# Designing a minibinder for a Bacteroidales ASCH domain protein

This site posed a problem of mixed chemistry: aromatic rings and methionines, which suit nonpolar partners, lay among lysines and arginines, whose charges a binder had to accommodate. The target was an ASCH domain-containing protein from Bacteroidales, and the binder a helical, 64-residue miniprotein. All structures and binding effects were computed, not measured.

Target sequence: MTTQEKEKTVVITLAKKFFAKHISSGKNTNFRKHLEEGRKIHTIRSNYDMWSHDINKINNGGYVLSIRQWQDKPYRSRQEEIKRLSKVGYERITMEYNPDTKEIKAIINGRQYLDVRKIAENDGLRWEDFTDWFFGQGMKKTLFQGIIIHFTDFRYQR

Starting binder: MDVPDVLEENEELLRFGYVEELAKILKKKFGKKAIKELEELIEKEEDRELKDEFKKIKEKIINS

Here is the predicted structure of the unmutated complex.
């Protein structure tokens, strides 16, 4: 138990702007607005083991998820808490990208999920921005493995 | 230009765990001076995913 944490928080930082090599580089992601509107109901990260561990601490009580954004430039400005959650879900996700067809195949909790564009919508992104975020030209990867961090009770696999 | 600027310019590498590539970029630009800046970022970062990535990059610079 750390004495430095006043509320015993798990911190997650959401991008305020699309990163430099993204097709929408420099534009606002609008993740805060999309969270407030109920459009962004999850975020997707790569480290399943770390996040599932930390989320379990939230759900077992004593910790809250603090969703934050940098107020200005990342890595040097203050962070602002934009939402706080005492219950958080998660599901395992694998995405495979075909650069020839520009299609994504998604496997969630070991079972294929066919409506892949819904995943982008729930992540608060246009399809093209979602696709470029994970599989853009600078990435040169066709496989993503990670975790869906659910901000609501919605689940892809019931 | 400093370590935070380079991290911002190469955020996709940081976000997706391209630790070796980032470490090479930082060592080329700053040499071992990047280690102190990374230690400062590690100390103040509260997002454990980012903190762990900074730690991995630091270790790669040290061991290269």
């Amino acid at each position: 138990m750390t004495t430095q944490e006043k509320e015993k928080t798990v911190v997650i930082t959401l991008a305020k702007k699309f990163f430099a090599k993204h097709i929408s580089s420099g534009k606002n992601t609008n993740f805060r607005k999309h969270l407030e509107e109920g459009r962004k109901i999850h975020t997707i990260r790569s480290n399943y083991d770390m996040w599932s561990h930390d989320i379990n601490k939230i759900n077992n009580g004593g910790y809250v998820l603090s969703i934050r954004q940098w107020q200005d430039k990342p890595y040097r400005s203050r962070q602002e808490e934009i939402k706080r959650l005492s219950k958080v879900g998660y599901e395992r996700i694998t995405m495979e990208y075909n650069p020839d067809t520009k299609e994504i195949k998604a496997i969630i909790n070991g079972r294929q999920y066919l409506d892949v564009r819904k995943i982008a919508e729930n992540d608060g992104l246009r399809w093209e921005d979602f696709t470029d975020w994970f599989f853009g030209q600078g990435m040169k990867k066709t496989l993503f493995q990670g975790i869906i961090i659910h901000f609501t009770d919605f689940r892809y696999q019931r | 230009m400093d370590v935070p600027d380079v991290l911002e310019e190469n955020e996709e590498l940081l976000r997706f765990g391209y630790v070796e590539e980032l470490a090479k970029i930082l060592k080329k630009k700053f040499g071992k001076k990047a280690i102190k800046e990374l230690e400062e970022l590690i100390e103040k970062e509260e997002d454990r995913e980012l903190k762990d990535e900074f730690k991995k990059i630091k270790e790669k610079i040290i061991n290269s």

Each trial applied swaps to the best binder so far, called the parent.

## 1. L41T and R48W

Binder L41, in helix 3, touched target Y75; R48, in helix 4, touched target M50 and formed a salt bridge with D54. Predicted affinity fell sharply. T41 still reached Y75, but W48 only grazed the surface, and binder E8 lost its bridge to target K73. The missing charge pairs may explain the fall, though neither swap was isolated.

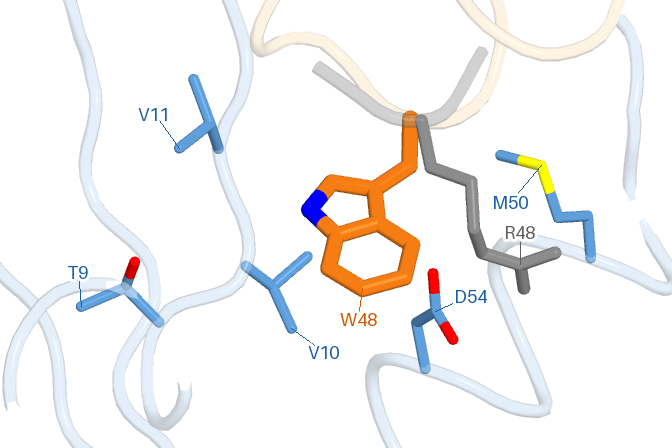
R48W near target V11, M50 and D54, with the old side chain gray, the new one orange and target residues blue. These views use one predicted model apiece and draw its polar contacts as dashes; only those that persist from model to model count as bonds in the text.

## 2. E12I and Y18N

Binder E12, in helix 1, touched target F19 and M139 and paired with K21; loop residue Y18 also met M139. Predicted affinity was lower. I12 lost K21, N18 made no lasting contact, and binder F16 lost target W133. Either swap could have loosened this patch.

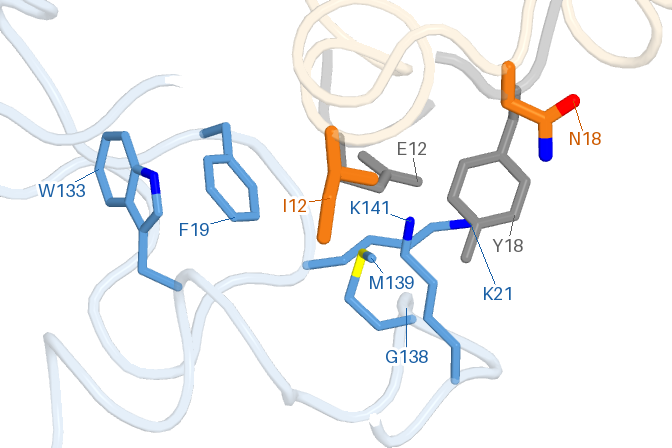
E12I and Y18N near target F19, K21 and M139.

## 3. E12Y

This swap replaced the binder glutamate beside target F19, K21 and M139. Predicted affinity held steady, so the parent stayed. Y12 hydrogen-bonded to K21 and added G138, perhaps offsetting the lost salt bridge.

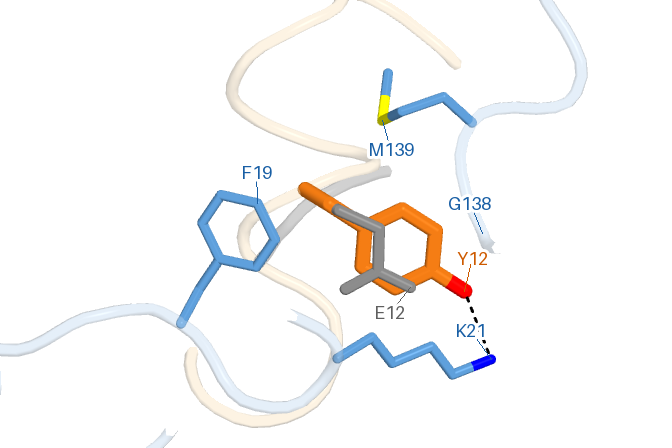
E12Y with target F19, K21, G138 and M139.

## 4. R15K

Binder R15, in helix 1, rested against target W133, close to the like charge of target R45. Predicted affinity rose, and this became the parent. K15 kept W133 without crowding R45, while binder E11 gained a hydrogen bond to target Y75. Lysine is also positive, so its shorter reach probably eased the repulsion.

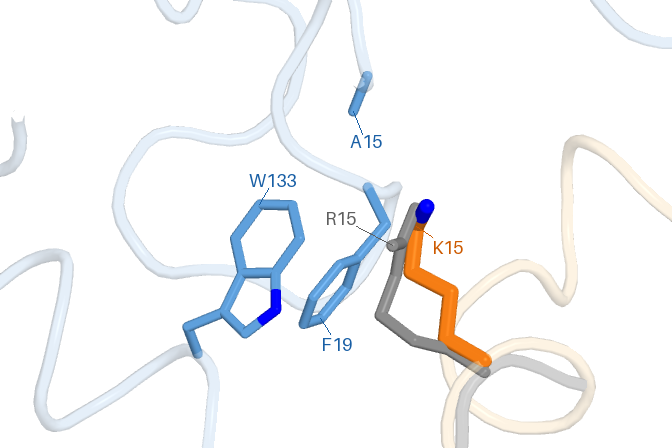
R15K with target A15, F19 and W133.

## 5. E12W

In this parent, binder E12 touched target F19 and bridged to K21. The swap left predicted affinity about level and was not kept. W12 met the same residues, its broad ring perhaps compensating for the missing charge.

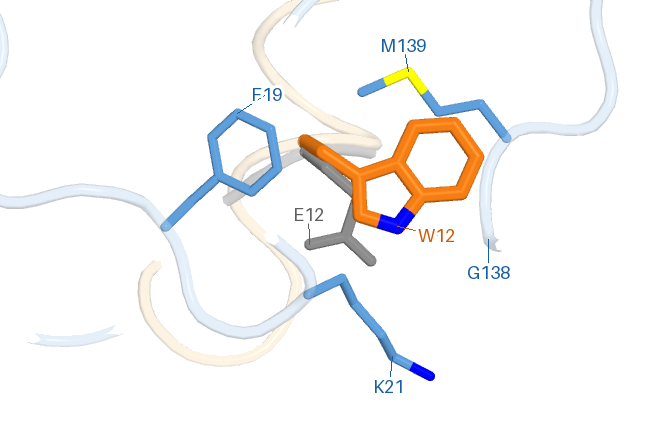
E12W near target F19, K21 and M139.

## 6. E12W and E49Y

Binder E12 again lay by target F19 and K21. E49, in helix 4, paired with target R45, touched M50 and hydrogen-bonded to W51. Predicted affinity was higher, and both swaps were carried forward. W12 added target Q137 and M139, while Y49 lay across S46, N47, M50 and W51. Since E12W alone was neutral, the gain probably depended on Y49, whose ring suited the methionine and tryptophan.

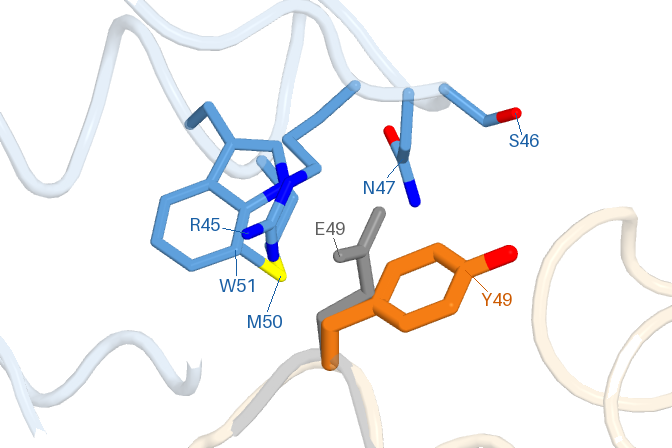
E49Y among target R45, S46, N47, M50 and W51.

## 7. E8D

Binder E8, in helix 1, formed a salt bridge with target K73 and touched P74. A steep fall in predicted affinity followed. D8 met P74 and Y75 but lost the bridge. Aspartate has the same charge with one less methylene, so reach apparently mattered.

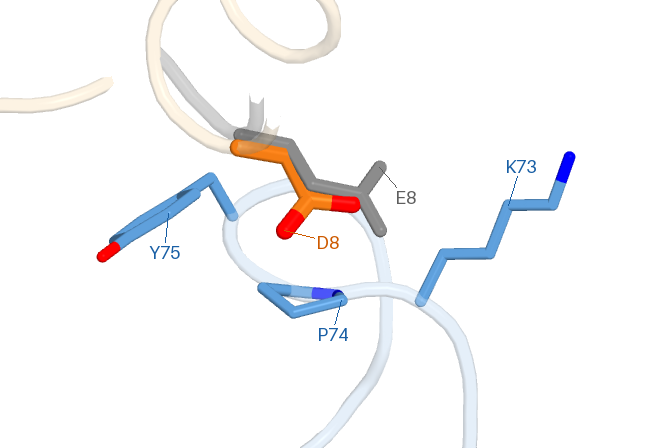
E8D beside target K73, P74 and Y75.

## 8. E8D and E11D

Alongside E8, the partner of target K73, this trial shortened binder E11, which touched target F19 and hydrogen-bonded to Y75. Predicted affinity was far lower. D8 again missed K73; D11 kept the hydrogen bond but lost F19. E8D alone had been very costly, leaving the effect of E11D unclear.

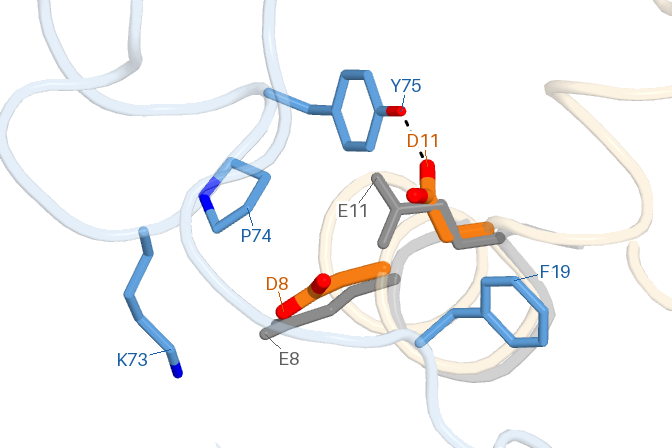
E8D and E11D near target F19, K73, P74 and Y75.

## 9. L7Y and Y49H

Binder L7, in helix 1, leaned on target Y75, while Y49 covered target S46, N47, M50 and W51. Predicted affinity fell heavily. Y7 found no stable partner, and binder E11 lost target F19 and Y75. H49 lost S46 but hydrogen-bonded to W51. Disruption around Y75 was a plausible cause, although either swap could have contributed.

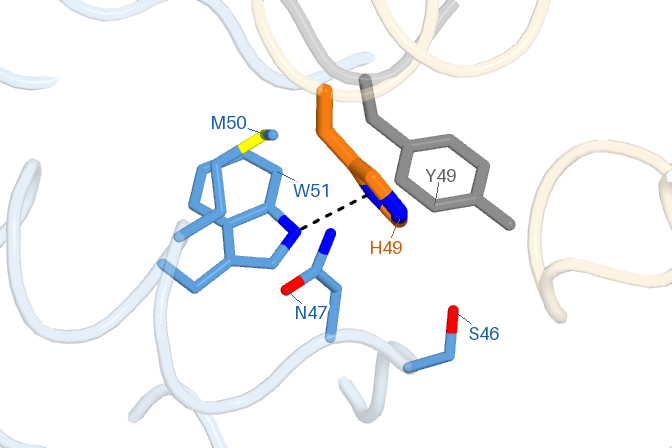
Y49H beside target S46, N47, M50 and W51.

## 10. L7R

Here only binder L7, against target Y75, was replaced. Predicted affinity was much lower. R7 merely brushed Y75, binder P4 lost target Y75 and R76, and the E8 bridge to target K73 broke. A compact nonpolar side chain seemed to fit best, and nearby K73 and R76 may have repelled arginine.

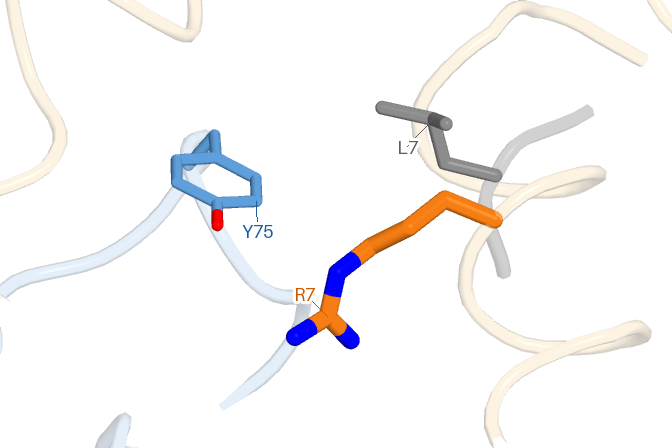
L7R beside target Y75.

## 11. E46R

Binder loop residue E46 touched target V11 and formed a salt bridge with R68. Reversing its charge barely moved predicted affinity, and the parent stayed. R46 kept V11 and hydrogen-bonded to target T9, possibly offsetting its proximity to positive R68.

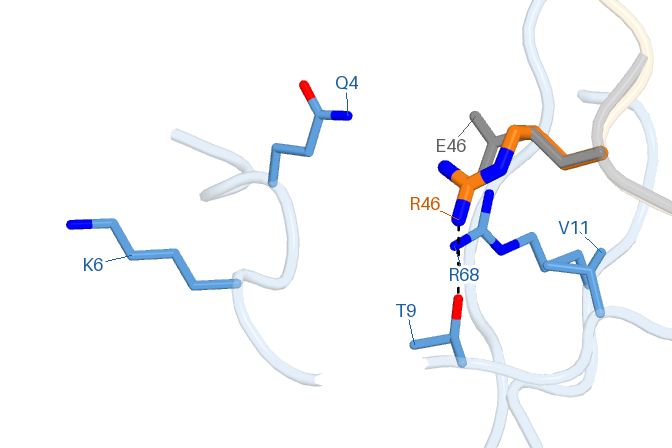
E46R near target T9, V11 and R68.

## 12. E45M and L50I

Binder loop residue E45 hydrogen-bonded to target Q79, and L50, in helix 4, touched target Y75. Predicted affinity rose, making this the parent. M45 settled against target W70, while I50 only skimmed T13 and Y75. Methionine against an aromatic ring offered a plausible explanation, but the swaps were not tested separately.

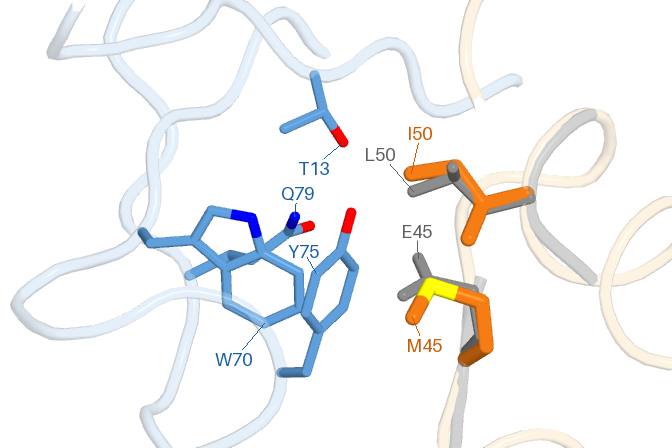
E45M and L50I near target T13, W70, Y75 and Q79.

## 13. Y49F

Binder Y49 spanned target S46, N47, M50 and W51. Without its hydroxyl, predicted affinity was essentially unchanged, and tyrosine was retained. F49 lost S46 but kept the rest, suggesting that the ring did most of the work.

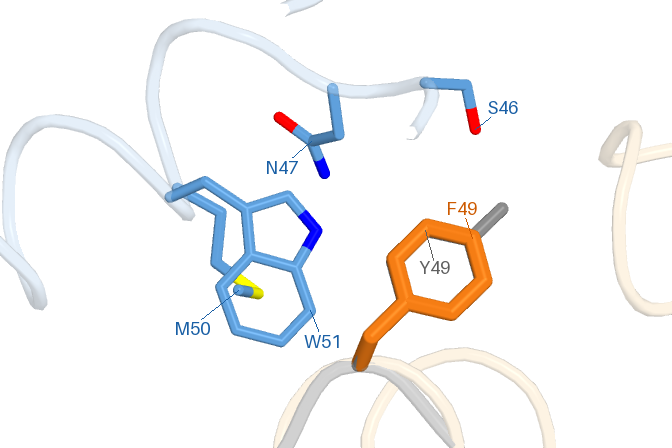
Y49F with target S46, N47, M50 and W51.

## 14. E21K and E46K

Binder E21, in helix 2, had no persistent target contact; E46 touched target V11 and paired with R68. Predicted affinity stayed similar, and neither swap was kept. The lysine at binder position 21 remained unengaged, while K46 kept V11. The bridge to R68 again appeared dispensable.

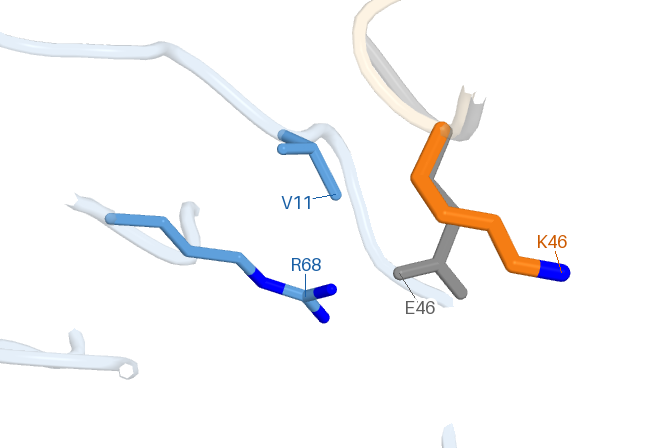
E46K near target V11 and R68.

## 15. F16Q

Binder F16, in helix 1, nestled among target W133, F134, M139 and F144. Predicted affinity fell a long way. Q16 hydrogen-bonded to the W133 backbone and kept F134 and F144, but lost M139, while binder K15 lost target F19 and W133. A polar amide probably could not replace a ring in this hydrophobic cluster.

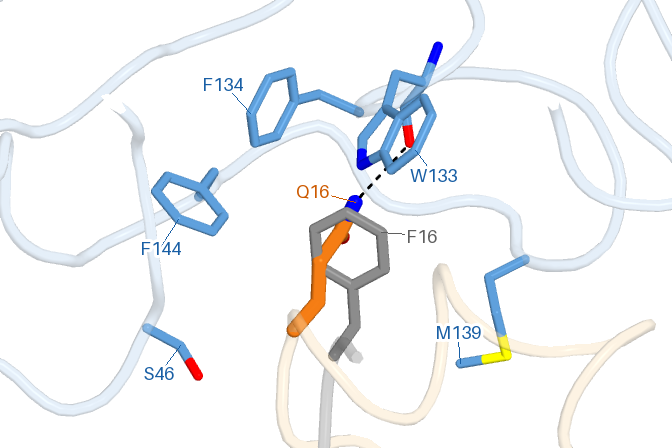
F16Q among target W133, F134, M139 and F144.

## 16. W12Y

Binder W12 touched target F19, K21, G138 and M139. Predicted affinity showed no clear change, so tryptophan stayed. Y12 lost G138 but hydrogen-bonded to K21, apparently an even trade.

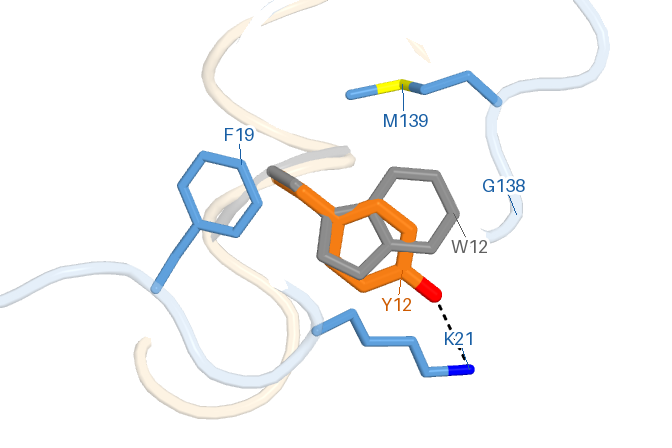
W12Y with target F19, K21, G138 and M139.

## 17. Y18E and Y49H

Binder Y18 now rested on target K141, and Y49 on target S46, N47, M50 and W51. Predicted affinity was lower. E18 formed a salt bridge with K141; H49 hydrogen-bonded to target D54 but lost S46 and N47. The new polar bonds may not have repaid the lost tyrosine packing, though neither swap could be blamed alone.

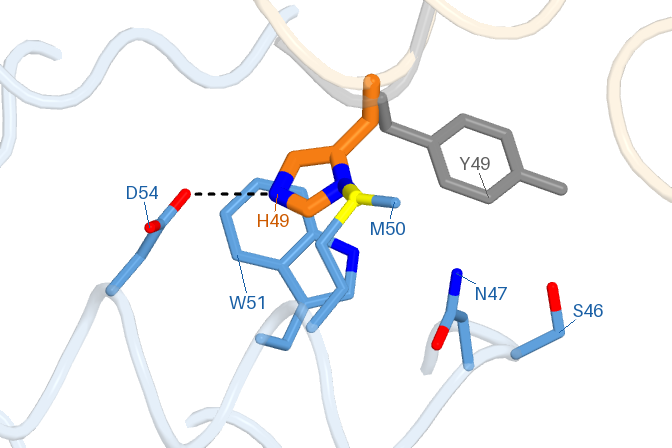
Y49H near target S46, N47, M50, W51 and D54.

## The resulting binder

The best design came from trial 12 and carried E12W, R15K, E45M, E49Y and L50I. Its predicted affinity was much higher than the starting binder's, and its interface was modelled with confidence.

Final binder: MDVPDVLEENEWLLKFGYVEELAKILKKKFGKKAIKELEELIEKMEDRYIKDEFKKIKEKIINS

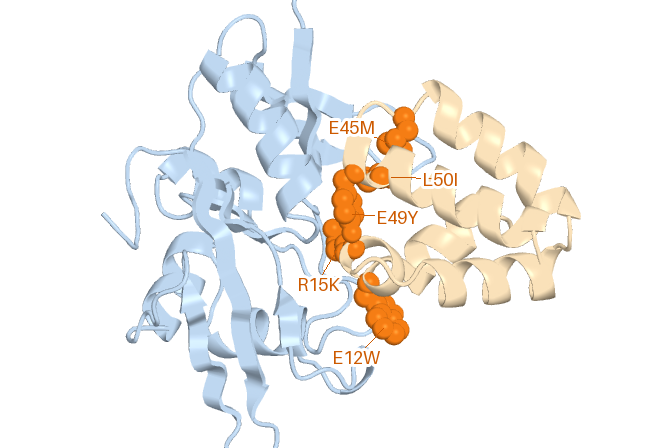
The final complex, with the target pale blue, the binder pale orange and side chains that differ from the start as orange spheres.

## What the predictions favored

In binder helix 1, the predictions favored leucine at 7 against target Y75, glutamate at 8 to reach K73, and phenylalanine at 16 in the W133, F134, M139 and F144 cluster. They preferred lysine to arginine at 15, near target R45.

Further along the binder, they favored tyrosine or phenylalanine at 49 over target M50 and W51, and M45 against target W70, tested only with I50. Binder position 12 accepted glutamate, tyrosine or tryptophan, and 46 accepted either charge. Binder D2 and D5 paired with target R76, and D47 hydrogen-bonded to target T13, but these went untested.

The clearest swaps to avoid were L7R, E8D and F16Q. Replacing binder Y18 or R48, or putting histidine at 49, also looked unfavorable, but only in paired swaps.